# Minibinder variants against clostridial diaminopimelate epimerase

The target was diaminopimelate epimerase from Clostridia, possibly a single domain of it.

Target sequence: MNSTICRTKTVNLGKPILIPCLIPVKHKSTPNCINVPFIVNSKCYKVTAISFGSPHGAVFVDDVDSVDVQKAGPALGTHSLFPKGANIVFIQVLTREAIKARLWHLEKGESDFTAEAVCVSGVTAIMLHKILTDKAKVYMGENVFQVEPDRRTNEVYLTGPADLLEVQYV

Starting binder sequence: MRKPLSARKFFIVYGTFQMLSHIRKEHGGKIQFSLEEVKEGIKAWAVEPFTEEELDEMAEKVLELLEEDQ

Backbone model:
């Protein structure tokens, strides 16, 4: 985001679905899918599964710019453990309040963002204690967003560039 | 007034509630969960352990959500 004042908008993305059978993801050994090993292309990725409108897998990495998203994204997103497929976010923790993420979308391939993927990135970082605050700054594509859960309703609010969010939400 | 749970704790509470609510529905709505069963469910999210005081507070919130959901 540049130094000039940009209009922002806040939208409600609703509540995440966190249990494996409703996401869906095929995982039965624990009641959730947190840091579950997925083996693809002879590599092990620790995947956290969550649904925001559609299934997502979140993977924490040391440096998102080092990830071969075009290879790892489809391998994870079409993995048999996701029976309906999943969008994949690769997340780098920048600070105790900020993350950077890259999105591989199941239908579009690598993409700048979706509101849902931004929320997934922020929520998983908060839930797994990578972010130490009750809200997360999320860099995705060329944009910056803020993800803030309502601590009474579990509805997740997304704040970002109004032009981008107005196109997707009325 | 009591402070709301942190966002991290509330996500864990809500995930636990979702799982237990789903199990109850699969059994015709007849299962009641003990405080200890709820606390064990919460621990499944433990990237870092919670104190017993934290577990009590979170488990009470899960039980509140389960009662509201009936």
């Amino acid at each position: 985001m540049n130094s000039t004042i940009c209009r922002t908008k806040t939208v409600n993305l609703g509540k995440p679905i966190l249990i494996p059978c409703l996401i869906p993801v095929k995982h039965k050994s624990t009641p959730n899918c947190i840091n579950v090993p997925f083996i693809v292309n002879s590599k092990c990725y620790k995947v956290t599964a969550i649904s925001f409108g559609s299934p997502h897998g979140a993977v924490f990495v040391d440096d998102v710019d080092s990830v071969d998203v075009q290879k790892a994204g489809p391998a994870l997103g079409t993995h048999s453990l996701f029976p309906k497929g999943a969008n994949i976010v690769f997340i780098q923790v920048l600070t105790r309040e900020a993350i950077k993420a890259r999105l591989w979308h199941l239908e579009k391939g690598e993409s700048d963002f979706t509101a849902e993927a931004v929320c997934v990135s922020g929520v998983t970082a908060i839930m797994l204690h990578k972010i130490l605050t009750d809200k997360a700054k999320v860099y995705m594509g060329e944009n910056v967003f803020q993800v803030e859960p309502d601590r009474r309703t579990n509805e997740v609010y997304l704040t970002g560039p109004a032009d981008l969010l107005e196109v997707q939400y009325v | 007034m009591r402070k709301p749970l942190s966002a991290r704790k509330f996500f864990i509470v809500y995930g636990t509630f979702q799982m237990l609510s789903h199990i109850r529905k699969e059994h015709g709505g007849k299962i009641q969960f003990s405080l200890e069963e709820v606390k064990e469910g919460i621990k499944a999210w433990a990237v870092e352990p919670f104190t017993e005081e934290e577990l009590d507070e979170m488990a009470e919130k899960v039980l509140e959500l389960l009662e509201e959901d009936q």

All structures and outcomes here were computed, so the rankings reflect predicted interface scores and not measured affinities.

## The first helix and the loop beside target L128

The first variant, F10→R, was superior to the starting design by the score. In the binder's first helix, F10 had rested against target R151, R152, T153 and N154. Arginine kept only the packing against R151 but added a hydrogen bond to the backbone of target D150. Nearby, binder P4 lost contact with target R151, and binder F11 with target N154. This polar stretch of the target probably suited a hydrogen-bond donor better than an aromatic ring. The mutation was carried forward, and this variant became the reference, the best design so far against which each new variant was compared.

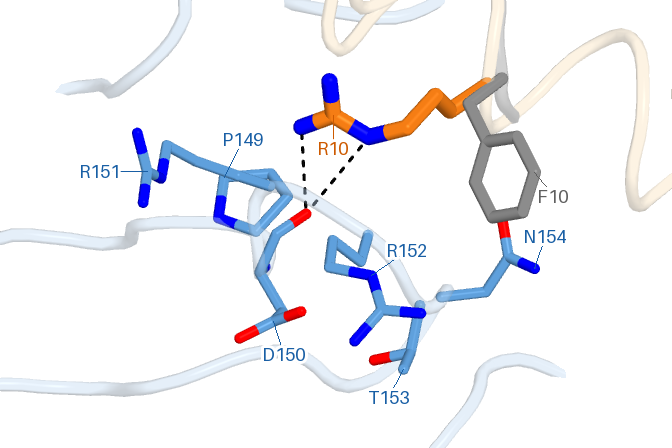
F10→R is shown with the old side chain in gray, the new one in orange and target residues P149 to N154 in blue. In every panel, a dashed line is a polar contact in that particular model; a bond that most other predictions lack is treated as absent in the text.

R8→K proved far inferior to the reference. Binder R8, also in the first helix, had lain across target I126, M127 and H129, whereas lysine reached M127 and H129 but missed I126. Binder F11 regained its contact with target N154, to no evident benefit. Since both side chains are positive, the difference probably lay in the longer reach and broad, flat tip of arginine.

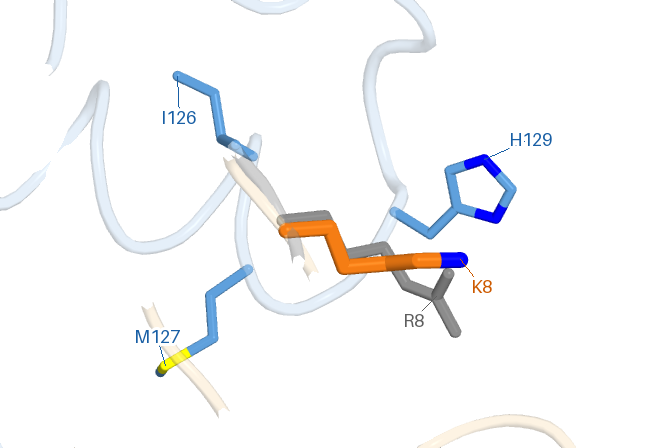
R8→K is shown beside target I126, M127 and H129.

With V47→N, the score was about level with the reference, and valine stayed. V47, in the loop after the binder's second helix, had touched target L128, while asparagine found no steady partner. Elsewhere, a backbone hydrogen bond to target N32 passed from binder A44 to W45, and binder R10 gained a bond to the backbone of target P149. Binder A44 and R8 lost their packing against target P31 and I126, respectively. These gains and losses may have offset one another.

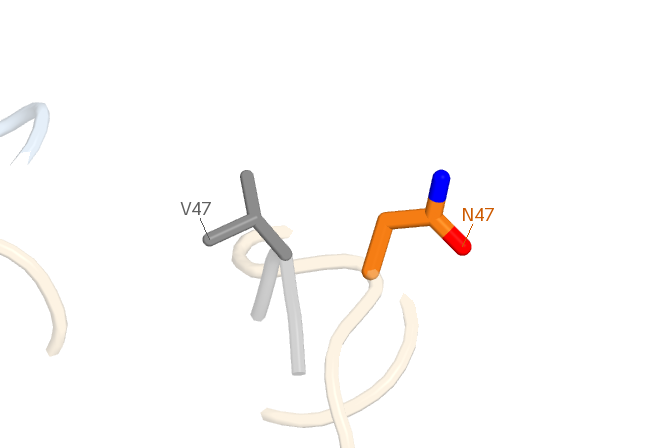
V47→N is shown with the old binder laid onto the new pose and no target residue near enough to draw.

## The hydrophobic patch and its polar edges

F11→L gave a variant superior by the score, which became the new reference. From the first helix, F11 had contacted a hydrophobic patch made of target P16, V123, I126, M127, P149 and V156. Leucine gave up P16 and V156 but held the rest, and binder R10 gained a hydrogen bond to the backbone of target P149. The smaller side chain may have let the helix settle more comfortably while still covering the patch. Touching more target residues did not, by itself, make the better design.

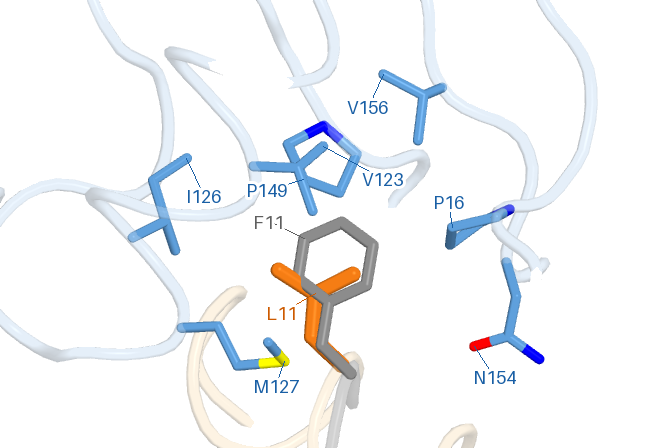
F11→L is shown among target P16, V123, I126, M127, P149, N154 and V156.

A7→S left the score essentially unchanged and was not kept. Near the start of the first helix, A7 had sat against target D134 and P149, with its backbone hydrogen-bonded to D134. Serine preserved all of this and added a bond to the backbone of D134. A hydroxyl must give up bonds to water when it enters an interface, which may explain the lack of net gain.

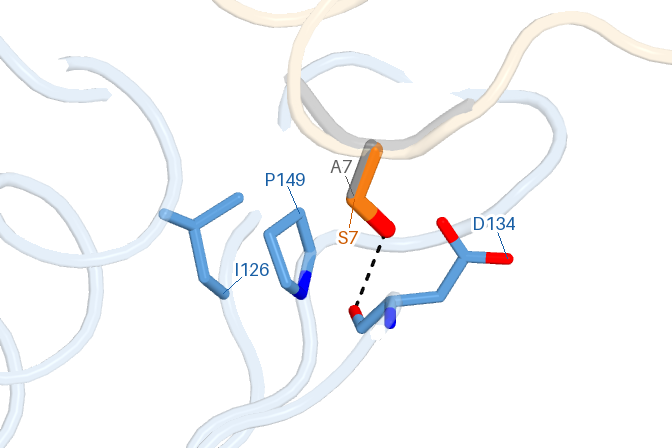
A7→S is shown next to target I126, D134 and P149.

The Q18→V variant was inferior to the reference. Farther along the first helix, Q18 had formed hydrogen bonds to the backbone of target P16 and L18 while leaning on I19. Valine retained the I19 contact, but its hydrocarbon side chain could not replace those bonds. Their loss was the likely cost, and a new bond from binder R10 to the backbone of target R151 did not make up for it.

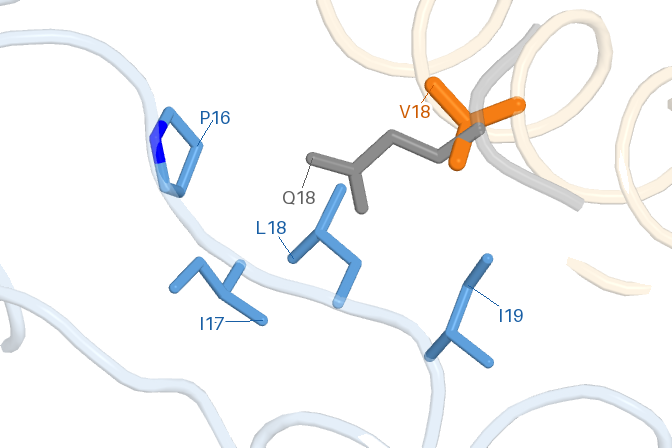
Q18→V is shown against target P16, I17, L18 and I19.

At the same position, Q18→I was far inferior by the score. Isoleucine likewise touched target I19 and lost the backbone bonds, although binder Y14 picked up a contact with target L18. Taken together, the two variants suggested that this target loop, for all its hydrophobic side chains, needed a polar partner for its backbone. The contacts did not explain why isoleucine fared worse than valine.

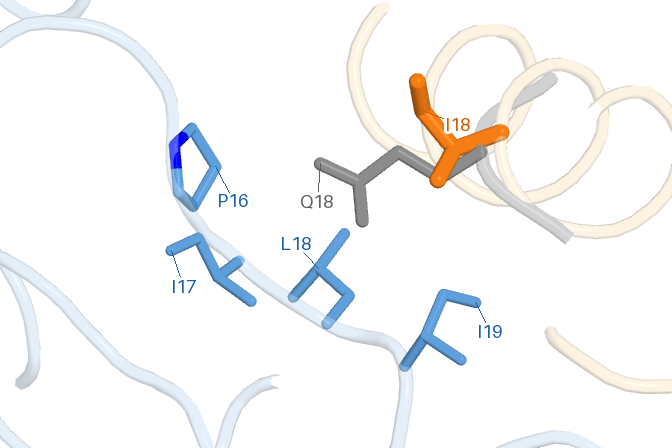
Q18→I is shown alongside the target loop from P16 to I19.

A7→V ranked as inferior to the reference. Valine made the same contacts with target D134 and P149 as alanine had, and the differences appeared one helical turn away. There, binder R10 lost its hydrogen bonds to the backbone of target P149 and D150 and bonded to that of R151 instead. The branched side chain may have nudged the helix enough to disturb its neighbor.

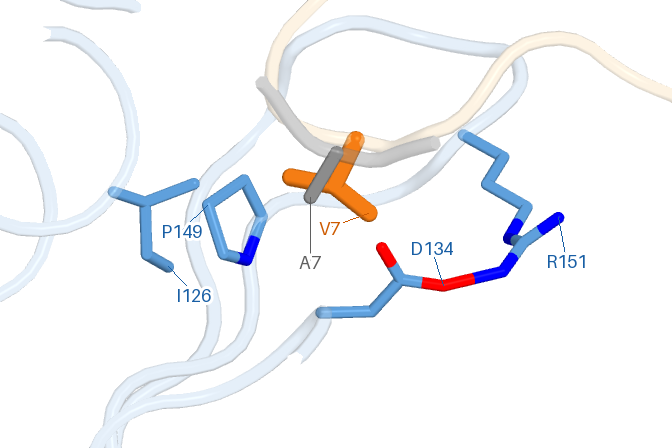
A7→V is shown with target I126, D134, P149 and R151.

## The second helix and the binder's loops

The score hardly moved for W45→F, so tryptophan remained. In the reference, W45 of the second helix lay against target L18, I19, N32 and I34. Phenylalanine kept L18 and N32 but no longer reached the isoleucines. A smaller aromatic ring apparently supplied most of what this site needed.

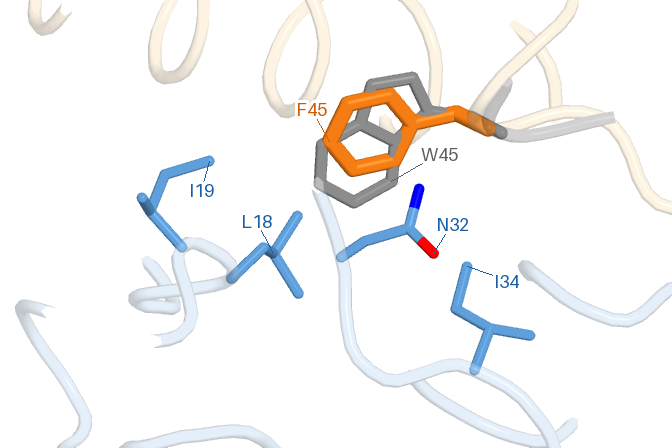
W45→F is shown near target L18, I19, N32 and I34.

V47→I came out on a par with the reference and was not carried forward. Isoleucine touched target L128 just as valine had. Since asparagine had earlier lost that contact without a clear penalty, this binder loop position seemed to contribute little.

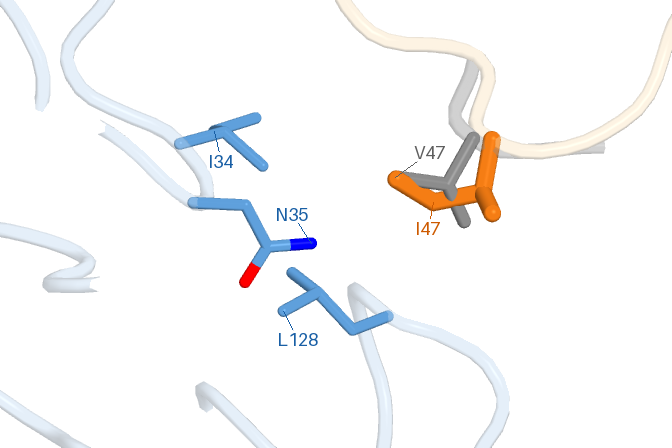
V47→I is shown with target I34, N35 and L128.

P4→I made no appreciable difference to the score, and proline was retained. In the loop before the binder's first helix, both side chains only grazed target R151. With so little contact, exchanging a rigid ring for a branched hydrocarbon probably had little to alter.

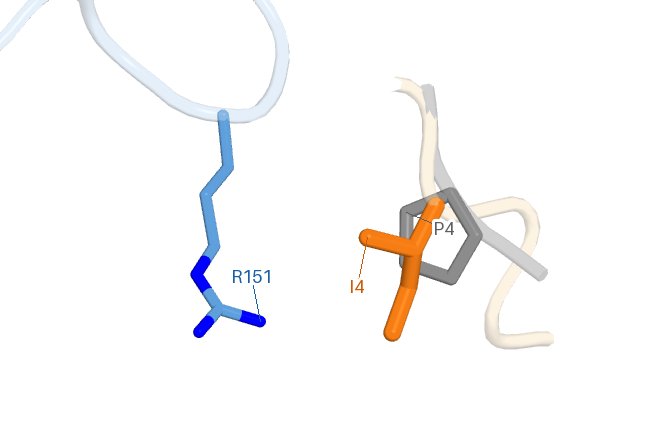
P4→I is shown beside target R151.

## The target surface from I126 to D134

R8→D was inferior by the score. Aspartate kept the packing against target I126 and H129 and added a hydrogen bond to H129, but lost arginine's contact with M127. Binder V47 also came to touch target H129. Reversing the charge drew a milder penalty than lysine had against the earlier reference, so charge alone was a poor guide. Only arginine spanned I126, M127 and H129 together, which may have been its advantage.

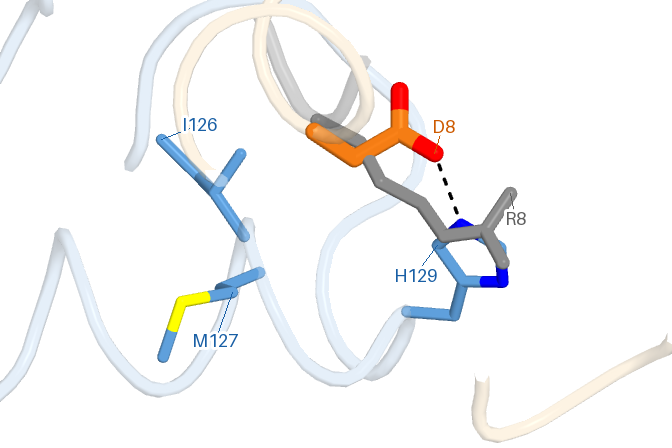
R8→D is shown facing target I126, M127 and H129.

A7→Y produced a variant far inferior to the reference. Tyrosine kept alanine's contacts and extended onto target V123 and I126. At the same time, binder L11 lost target I126 and P149, and binder R10 lost its bond to the P149 backbone. The ring appeared to compete with L11 for the same patch. Across serine, valine and tyrosine, the outcome worsened as the side chain grew, pointing to limited room at position 7.

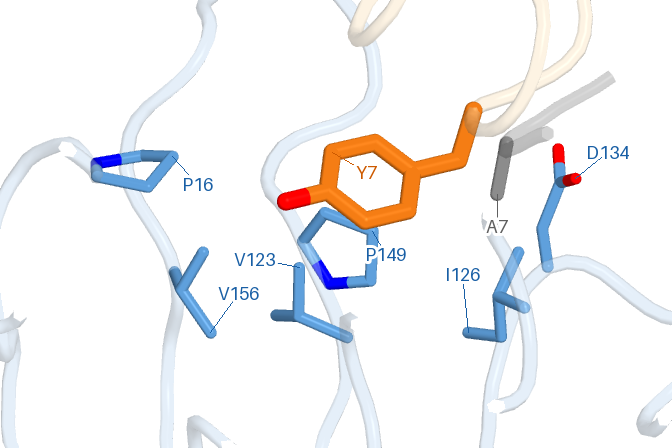
A7→Y is shown amid target P16, V123, I126, D134, P149 and V156.

By the score, I12→Y was inferior to the reference. I12, in the first helix, had only brushed target M127, whereas tyrosine pressed against it and hydrogen-bonded to its backbone. Meanwhile, binder W45 lost contact with target I34. W45→F had shed that same contact without harm, so the contacts offered no clear explanation.

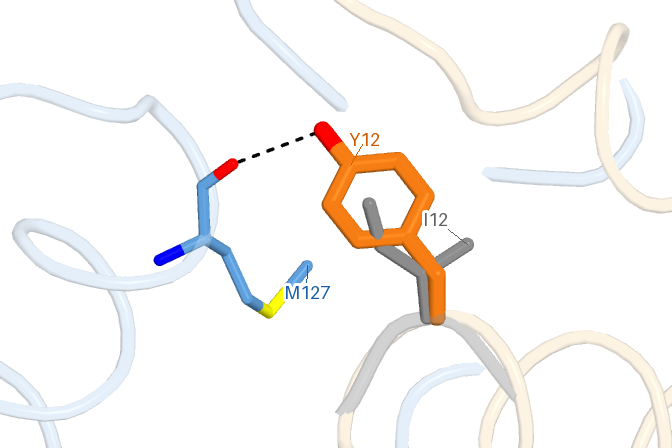
I12→Y is shown next to target M127.

S6→R scored about the same as the reference and was set aside. Just ahead of the first helix, S6 had made only faint contact with target D134. Arginine packed against D134, formed a salt bridge with it and hydrogen-bonded to the backbone of target L132. The cost of stripping water from charged groups and fixing a flexible side chain may have cancelled these gains.

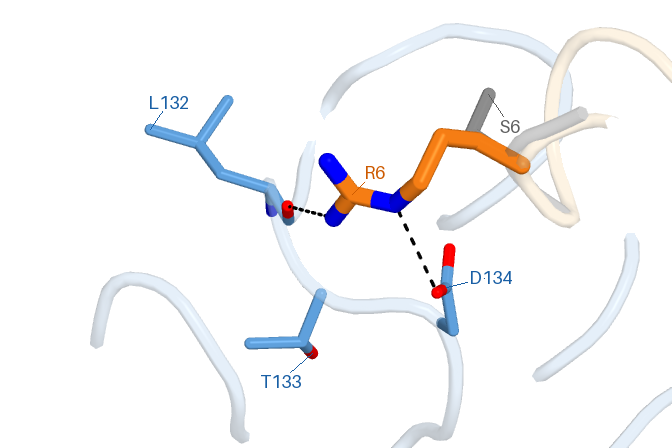
S6→R is shown with target L132, T133 and D134.

## The third helix, away from the contact surface

K61→E was superior by the score and became the reference. Neither lysine nor glutamate at this position in the binder's third helix made steady contact with the target. Elsewhere, the backbones of binder R2 and P4 gained hydrogen bonds to target R152 and R151, respectively, and P4 came to rest against R152. Binder R10 lost its bonds to the backbone of target P149 and D150. The charge reversal may have shifted the binder's fold or eased long-range repulsion from the target's arginines, but the contacts did not establish a cause.

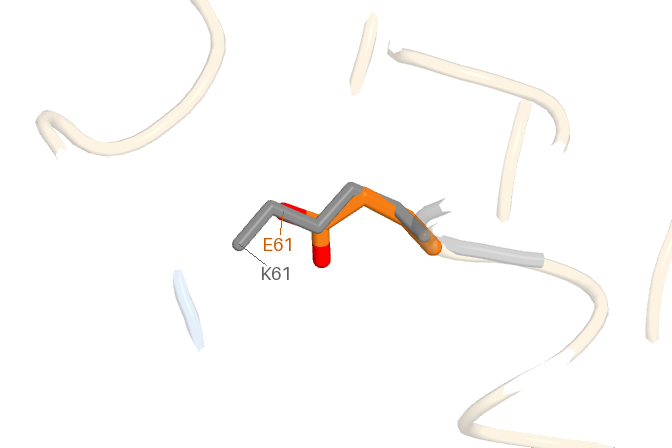
K61→E is shown with no target residue close enough to draw.

## The interface as a whole

The best design overall combined F10→R/F11→L/K61→E. It was far superior to the starting design by the score, and its interface was predicted with confidence.

Final binder sequence: MRKPLSARKRLIVYGTFQMLSHIRKEHGGKIQFSLEEVKEGIKAWAVEPFTEEELDEMAEEVLELLEEDQ

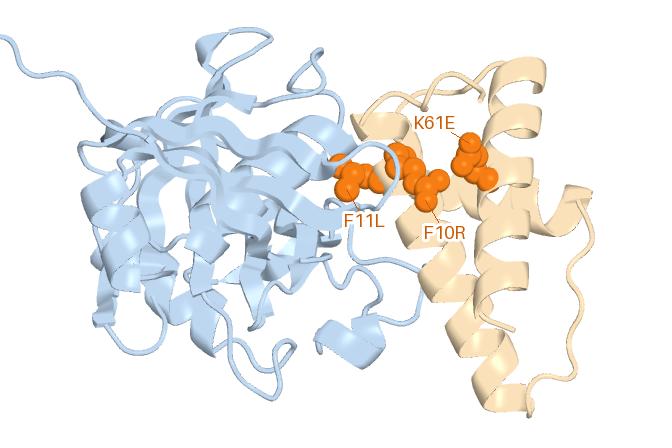
The whole final complex is shown with the target in pale blue, the binder in pale orange and the side chains that differ from the start as orange spheres.

The predictions favored a binder whose first helix carried the interface. They preferred leucine to phenylalanine at position 11, against target V123, I126, M127 and P149, with a small alanine or serine nearby at position 7. They favored arginine at position 8 to span target I126, M127 and H129, and glutamine at position 18 to bond to the backbone of target P16 and L18. Arginine also suited position 10, where its hydrogen-bond partners shifted between variants and were finally target R152 and N154. Away from the interface, glutamate was preferred to lysine at position 61.

Binder positions 4, 6, 45 and 47 tolerated the substitutions tried. The changes to avoid, for predicted binding, were branched or bulky side chains at position 7, lysine or aspartate at 8, tyrosine at 12, and hydrophobic replacements at 18 that removed the bonds to the target backbone.